User: The target is the PDZ domain of Escherichia coli RseP, the regulator of sigma-E protease.

Target sequence: IEPVLENVQPNSAASKAGLQAGDRIVKVDGQPLTQWVTFVMLVRDNPGKSLALEIERQGSPLSLTLIPESKPGNGKAIGFVGIEPKVI

Starting nanobody, numbered sequentially: EVQLVESGGGVVQPGRSLRLSCAASGFTFSSHPMHWVRQAPGKGLEWIGNIDPGGSTDYNPSLKSLVTISRDDSTNTLYLQMNSLRAEDTAIYYCARVNYKLGKDDDDDTSWGKGTLVTVSS

Structure prediction before any mutation:
Amino acid sequence: IEPVLENVQPNSAASKAGLQAGDRIVKVDGQPLTQWVTFVMLVRDNPGKSLALEIERQGSPLSLTLIPESKPGNGKAIGFVGIEPKVI
Amino acid sequence: EVQLVESGGGVVQPGRSLRLSCAASGFTFSSHPMHWVRQAPGKGLEWIGNIDPGGSTDYNPSLKSLVTISRDDSTNTLYLQMNSLRAEDTAIYYCARVNYKLGKDDDDDTSWGKGTLVTVSS
């Protein structure tokens, strides 16, 4: 699954960061990202921590700051941001 | 409780091969796609590839010629075979089960282990 957004939930950490459907996540904290799987792992492991995103929107680069919200997980807090990836 | 335990890491010389293992428990391993991911020192997470139920694989194009993922559902074990190792392959290697949804109402069934360190030293 490529790191392309399908849905951004309203009133979510993703919508507050300015993410929109169709955005492609290109880097997180200066590190290239090509797969949705690694983005999920970063979000889950970083509740409340500022993540510096570089995205591509309609072919143009954009820098955004994403701060995952925190919820109880299995033994520790986990991050969530209110997005779903494009599957197809 | 879901557990994933990576093993098989160590110090190897460049050009050698290494097979990593991941022991899975606490879920129905045979029905889940599984992933290998690595993190080199000072770098971000890099996806290596995945293997679906039934054995179909997909790989990071930059690593495809160097790696093979397999699974043994009878022993709940995931494998990563790495060939022609290079210094840039030095990393902590994680196996992961990933739920791709990140909504606040989604169940969290994403898990990964503590990783196993591979050091490729000339």
């Amino acid at each position: 699954i490529e790191p392309v957004l399908e849905n951004v939930q309203p009133n979510s950490a993703a919508s507050k960061a300015g993410l929109q459907a169709g955005d492609r996540i290109v880097k997180v904290d200066g590190q290239p990202l090509t797969q949705w799987v690694t983005f999920v792992m970063l979000v889950r492991d970083n509740p409340g921590k500022s993540l510096a995103l570089e995205i591509e929107r309609q072919g143009s680069p954009l820098s955004l700051t994403l701060i995952p919200e925190s919820k109880p997980g299995n033994g520790k807090a986990i991050g969530f941001v209110g997005i779903e990836p494009k599957v197809i | 409780e879901v557990q994933l335990v990576e093993s098989g890491g160590g110090v190897v010389q460049p050009g050698r091969s290494l097979r990593l293992s991941c022991a899975a428990s606490g879920f129905t391993f045979s029905s889940h796609p599984m992933h290998w991911v690595r993190q080199a020192p000072g770098k971000g997470l890099e996806w290596i590839g995945n293997i679906d139920p039934g054995g179909s694989t997909d790989y990071n194009p930059s690593l495809k010629s160097l790696v093979t993922i397999s699974r043994d559902d009878s022993t709940n074990t995931l494998y990563l075979q790495m060939n022609s190792l290079r210094a840039e392959d030095t990393a902590i290697y994680y196996c992961a089960r990933v739920n791709y949804k990140l909504g606040k109402d989604d169940d969290d069934d994403t898990s990964w282990g503590k990783g196993t360190l591979v050091t490729v030293s000339s």

Expert: Every structure and binding outcome here comes from computation rather than experiment.

User: The first round makes K101R and K104E in the binder's CDR3. K101 has a backbone hydrogen bond to target R44; K104 has one to target K71 and rests against F80. Would the pair change predicted binding?

Expert: No, it is essentially unchanged, so the starting design stays. R101 keeps its bond, while E104 still meets target F80 but loses the bond to K71.

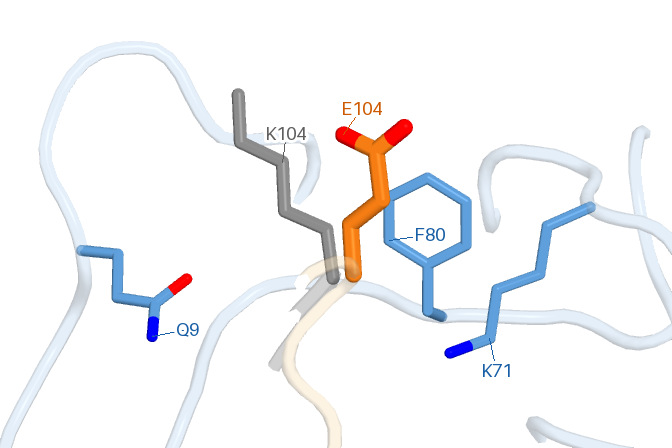
K104E, with the old side chain gray, the new one orange, and target Q9, K71 and F80 blue. Each close-up shows one of several predicted models, with close polar atoms joined by dashes; some don't hold up in repeat predictions, and the text doesn't count them.

User: Binder A96 grazes target M41, and D106 has a backbone bond to target K71 while lying near the like-charged E84. After A96V and D106E, does binding go down?

Expert: Yes, predicted binding drops, and neither is kept. No reliable pose emerges, so contacts cannot explain why.

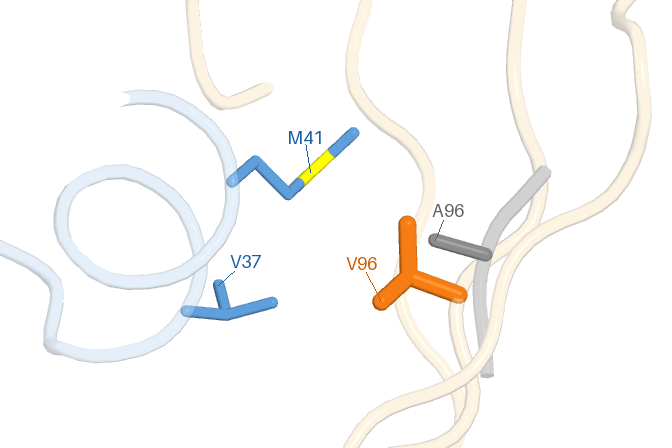
A96V with target V37 and M41.

User: H35 in CDR1 lies against target V37, and K101 bonds to target R44. Tell me if H35L with K101Q compromises binding.

Expert: Yes, the pair is predicted to weaken it and is discarded. The binder's placement is again too uncertain to suggest a cause.

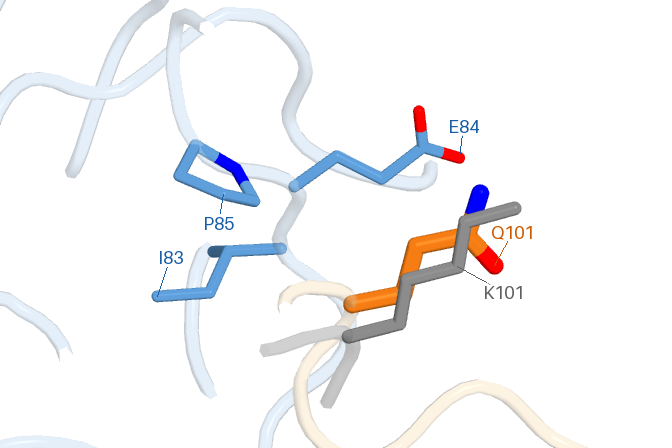
K101Q with target I83, E84 and P85.

User: In CDR3, G103 only brushes target Q9, K71, F80, G82 and I83, while K101 has its backbone bond. Would K101R with G103Y bind any differently?

Expert: Yes, far more strongly in the prediction, making this the best design so far. Y103 hydrogen-bonds to target N7 and E84 and lies against Q9, G82, I83 and E84. R101 also meets target E84. The tyrosine plausibly fills space that glycine leaves empty, though the two substitutions are not separated.

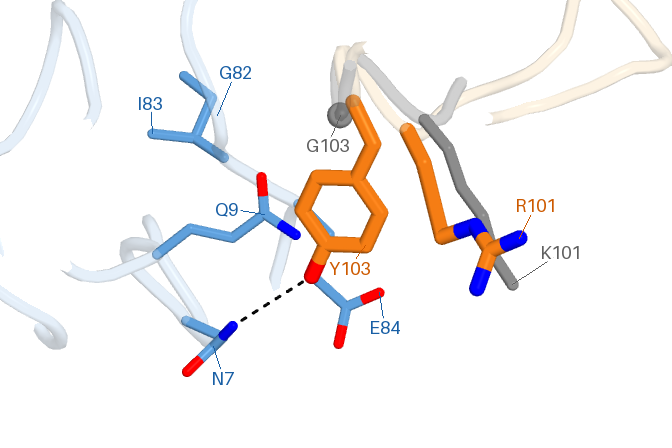
G103Y and K101R with target N7, Q9, G82, I83 and E84.

User: R101 now rests on target E84, and D109 skims target R44, K71 and I78. Does binding fall after R101G and D109S?

Expert: Yes, computed binding falls sharply, so both are dropped. G101 has a backbone bond to target R44 but loses E84, and S109 makes no lasting contact. Lost packing and a floppier loop may both contribute.

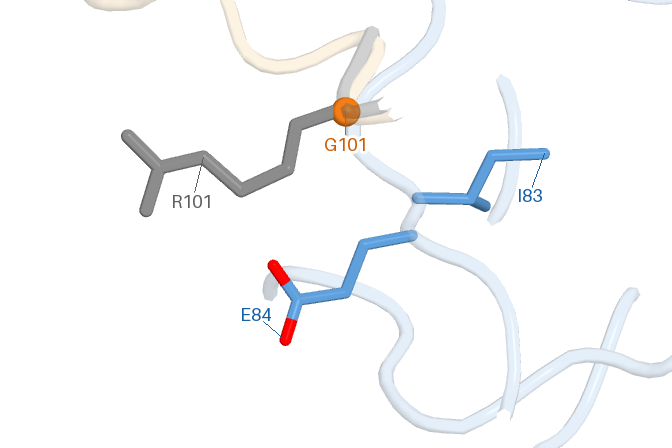
R101G with target I83 and E84.

User: Y100 in CDR3 touches target I1, W36 and P85, while K104 meets target K71 and F80. Tell me whether Y100G with K104A hurts binding.

Expert: Yes, modelled binding is weaker, and neither is retained. A104 preserves the lysine's contacts, but G100 keeps only a backbone bond to target W36. The missing ring is the likelier cause.

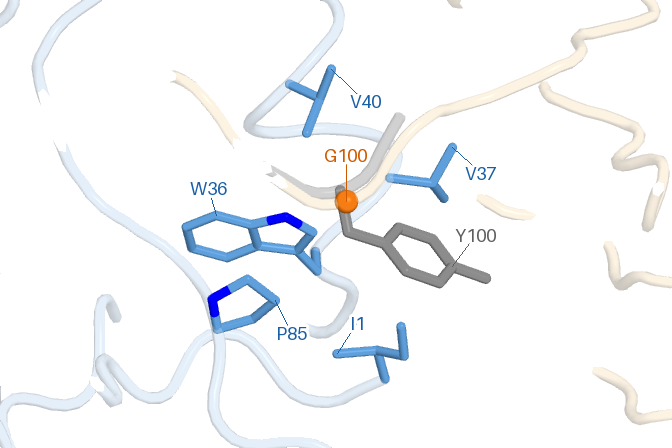
Y100G with target I1, W36, V37, V40 and P85.

User: H32 in CDR1 has no stable target contact, and K104 still meets target K71 and F80. Would H32Y with K104E alter binding?

Expert: Yes, it is predicted to strengthen, and both join the best design so far. Neither position gains a contact, but binder D109 now rests against target R44 and I78 and forms a salt bridge with R44. Glutamate may suit the nearby target K71, yet the first round's pair includes K104E without a gain, so the credit is unsettled.

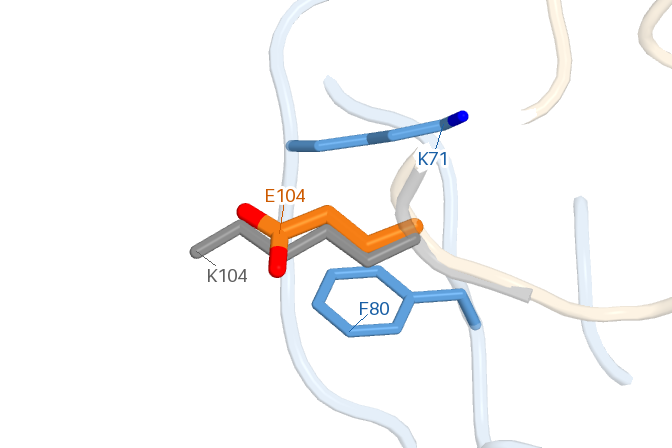
K104E with target K71 and F80.

User: L102 in CDR3 nestles among target F39, V40, V43, R44, V81 and I83, pairing its backbone with V81, G82 and I83. R101 contacts target R44 and E84. Does binding decline with R101Y and L102F?

Expert: Yes, steeply in the model, and the pair is set aside. F102 merely grazes target I83, the backbone pairing disappears, and Y101 moves to target V87. Binder Y103 also loses its bond to target N7. Phenylalanine may be too bulky for the pocket, displacing the loop.

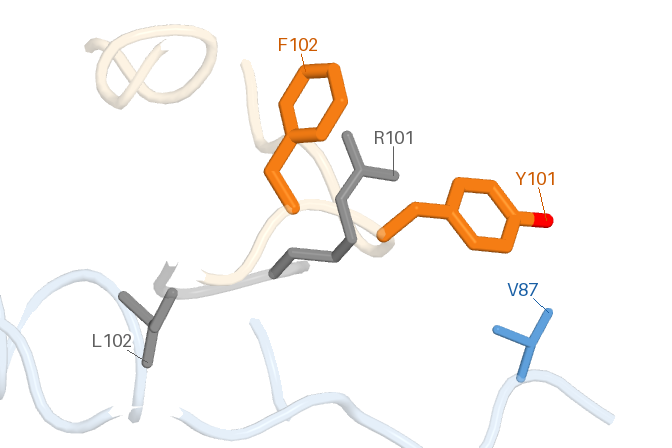
L102F and R101Y with target V87, the old binder laid onto the new pose.

User: Y103 bonds to target N7 and E84, and E104 meets target K71 and F80. Tell me if reverting them, with Y103G and E104K, compromises binding.

Expert: Yes, the predicted loss is large, so Y103 and E104 stay. G103 hardly reaches the surface the ring covers, and K104 retains only target F80. Binder D109 also loses its salt bridge to target R44. This fits an important role for the tyrosine, although the charge reversal may contribute.

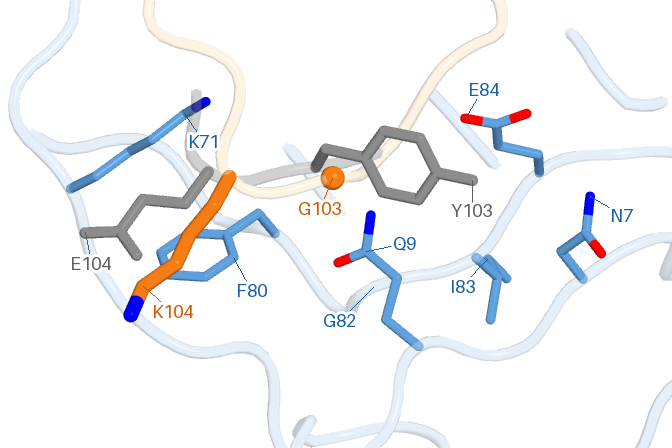
Y103G and E104K with target N7, Q9, K71, F80 and E84.

User: D109 forms salt bridges with target R44 and K71, and R101 contacts target R44 and E84. Would R101M with D109Y bind differently from the best design so far?

Expert: Yes, more weakly by prediction, so it is not adopted. M101 reproduces the arginine's contacts, whereas Y109 finds no steady partner. Removing an acid from between two basic target residues probably explains the cost.

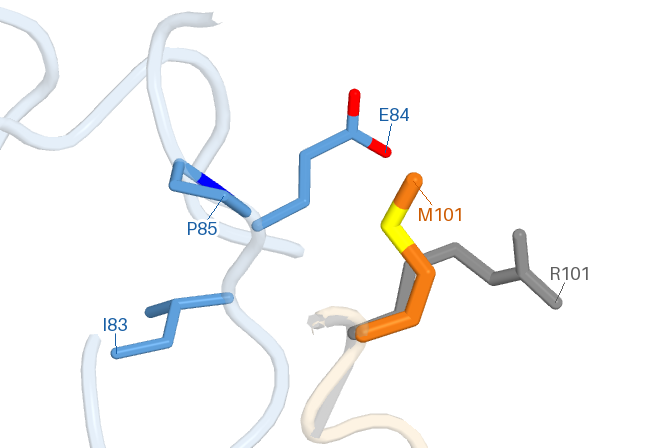
R101M with target I83, E84 and P85.

User: Y100 lies against target I1, W36, V37 and P85, and Y103 bonds to target N7 and E84. After Y100R and Y103H, does binding go down?

Expert: Yes, it is expected to drop a long way, and both tyrosines remain. R100 reaches target V87 but stops packing against W36 and V37. H103 keeps most contacts but misses target N7, and binder D109 loses its salt bridges. Arginine seems a poor replacement for a ring on this nonpolar patch.

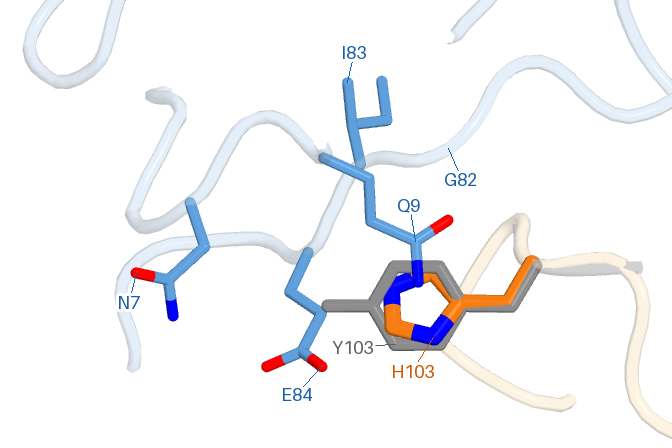
Y103H with target N7, Q9, G82, I83 and E84.

User: Y100 covers that same patch, and E104 meets target K71 and F80. Tell me whether Y100H with E104D impairs binding.

Expert: Yes, severely in the prediction, and neither carries forward. The local changes look modest for such a loss: H100 gives up only target V37, and D104 keeps both partners. Binder D109 loses its salt bridges, however, so the smaller side chains may seat the loop differently.

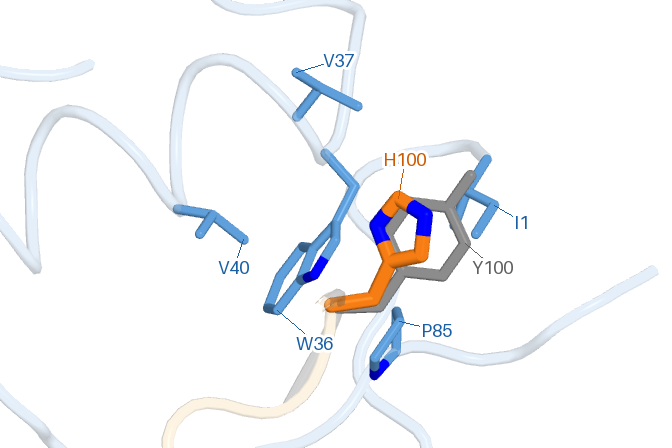
Y100H with target I1, W36, V37, V40 and P85.

User: Y100D and Y103G replace the rings lying against target W36 and E84, respectively. Would binding be any different?

Expert: Yes, it is computed to be much weaker, so the pair is rejected. D100 retains only target I1 and the backbone bond to W36, while G103 has just a backbone bond to target K71. Stripping aromatic packing from both sides of binder L102 is the likely reason.

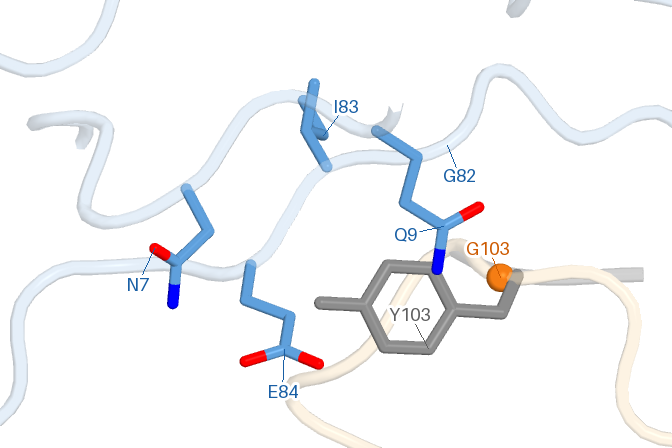
Y103G with target N7, Q9, G82, I83 and E84.

User: L102 occupies the pocket around target F39, V43 and V81, and E104 rests on target F80. Does binding decrease with L102N and E104V?

Expert: Yes, greatly in the model, and neither is kept. N102 hydrogen-bonds to the target backbone at G79, V81 and G82 but gives up the leucine's nonpolar contacts. V104 gains a backbone bond to target Q9 and leaves F80. The new polar bonds apparently cannot replace a buried hydrophobic side chain.

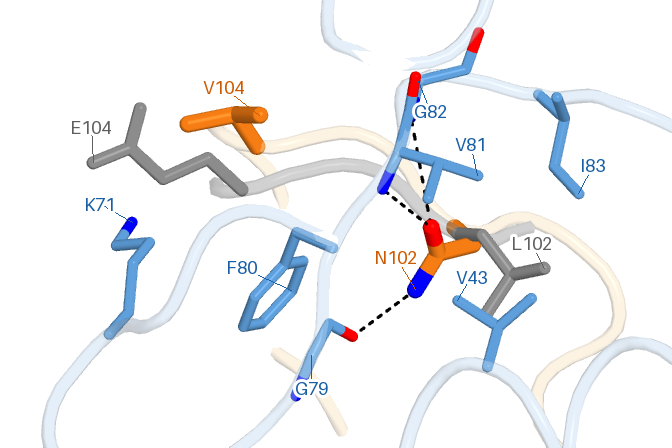
L102N and E104V with target V43, K71, G79, F80, V81, G82 and I83.

User: Y100 covers target I1, W36, V37 and P85, and Y103 bonds to target N7 and E84. Tell me if Y100G with Y103M compromises binding.

Expert: Yes, predicted binding suffers heavily, and the best design so far stands. G100 keeps only its backbone bond. M103 covers the same target residues as tyrosine but lacks its hydrogen bonds. Both losses could matter, and a new salt bridge from binder R101 to target E84 does not make up for them.

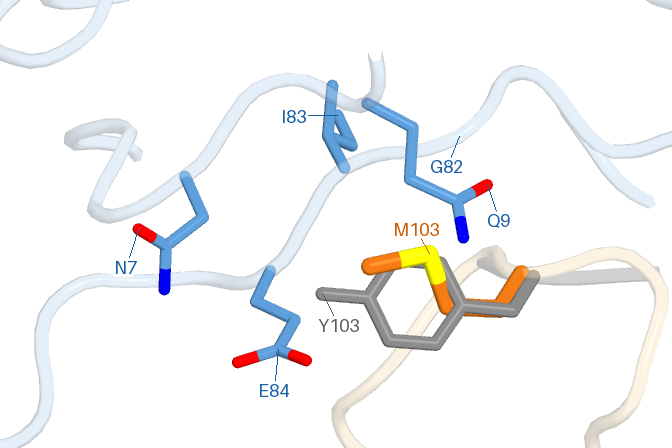
Y103M with target N7, Q9, G82, I83 and E84.

User: L102 fills its pocket, and T110, also in CDR3, touches target V40. Would L102M with T110S change binding?

Expert: Yes, it is predicted to be far weaker, so both are discarded. M102 keeps the backbone pairing and most pocket contacts, trading target R44 for W36, while S110 leaves target V40. The contacts do not fully explain so large a drop; leucine's branched shape and threonine's methyl group may each improve the fit.

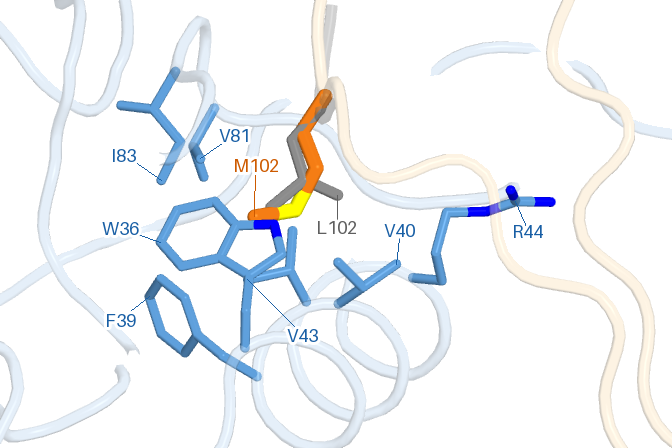
L102M with target W36, F39, V40, V43, R44, V81 and I83.

User: D105 in CDR3 only brushes target K71, and T110 leans on target V40. After D105G and T110S, is binding lower?

Expert: Yes, modelled binding is lower, and the pair is dropped. G105 remains peripheral, S110 scarcely reaches target V40, and binder D109 loses its salt bridges. Both variants containing T110S lose ground, which hints that the methyl group helps, but neither tests it alone.

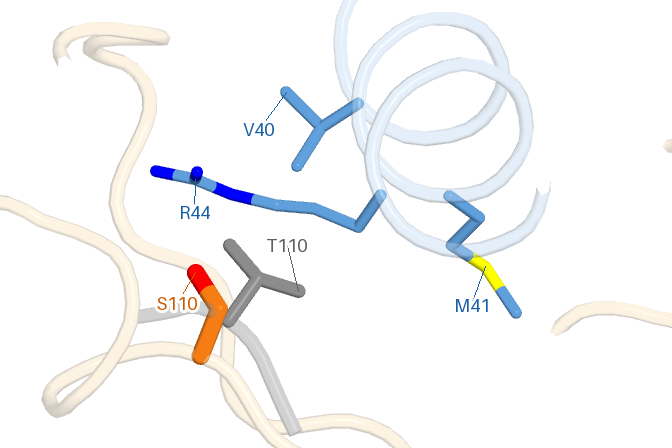
T110S with target V40, M41 and R44.

User: Y100 sits on the patch around target W36 and V37, and R101 meets target R44 and E84. Tell me whether Y100R with R101K harms binding.

Expert: Yes, the computed loss is large, and neither is adopted. K101 keeps its contacts and adds a salt bridge to target E84. R100 again loses packing against target W36 and V37, and the salt bridges of binder D109 vanish. The resemblance to the earlier Y100R variant points toward position 100.

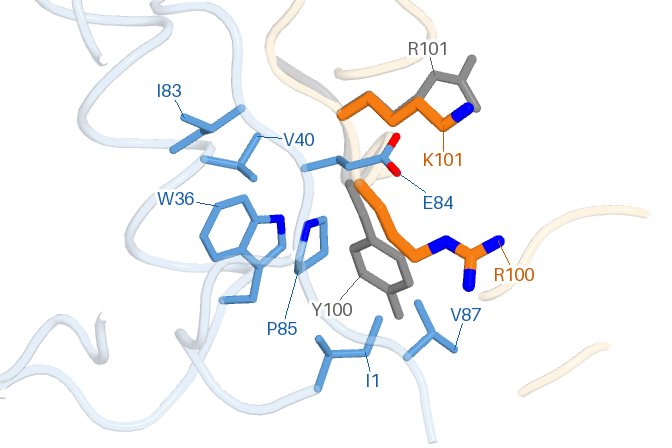
Y100R and R101K with target I1, W36, E84, P85 and V87.

User: V98 in CDR3 touches target V37, and R101 contacts target R44 and E84. Would V98T with R101Y bind any differently?

Expert: Yes, much more weakly in the prediction, so this pair is left out. T98 has no lasting contact, and Y101 keeps target E84 but loses the bond to R44. Binder W47 and Y100 also come off target V37. A polar group may disturb that hydrophobic cluster, though R101Y, present in another large loss, could share the blame.

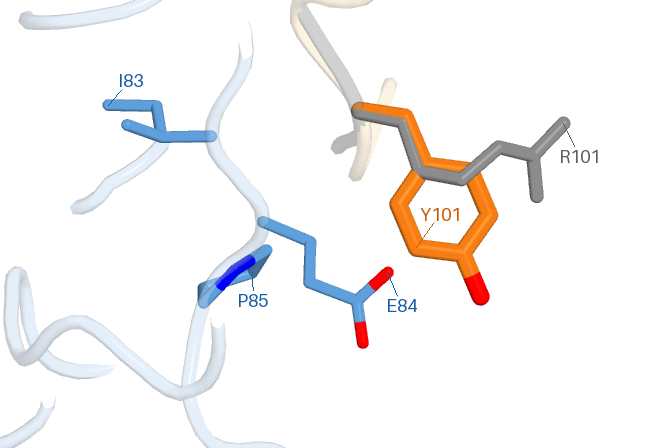
R101Y with target I83, E84 and P85.

User: Which design is best overall?

Expert: The design from round seven, carrying H32Y, K101R, G103Y and K104E. It is predicted to bind far better than the start, with moderate confidence in its interface.

Final sequence: EVQLVESGGGVVQPGRSLRLSCAASGFTFSSYPMHWVRQAPGKGLEWIGNIDPGGSTDYNPSLKSLVTISRDDSTNTLYLQMNSLRAEDTAIYYCARVNYRLYEDDDDDTSWGKGTLVTVSS

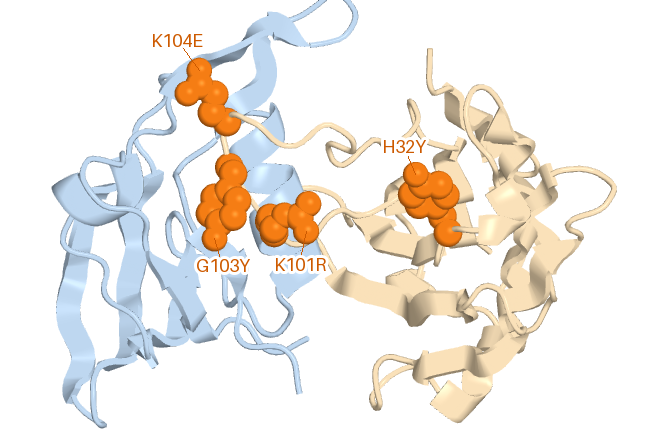
The final complex, with the target pale blue, the binder pale orange and the side chains that differ from the start as orange spheres.

User: What does this target want from a binder?

Expert: The predictions favor a CDR3 with three anchors. Y100 lays an aromatic ring across target I1, W36, V37 and P85. L102 puts a branched hydrophobic side chain into the pocket while its backbone pairs with target V81 through I83. Y103 combines packing with hydrogen bonds to target N7 and E84.

Around these, the favored design has R101 against target E84, E104 against target F80, and the acidic D109 between target R44 and K71. The small, branched V98 and T110 cover target V37 and V40, and framework residues L45, W47 and W112 add hydrophobic packing along the target helix.

The predictions argue against glycine, histidine or charged residues at 100, against replacing leucine at 102 even with methionine, and against giving up the tyrosine at 103 or the acid at 109. Because the substitutions all come in pairs, these preferences for single positions remain inferences.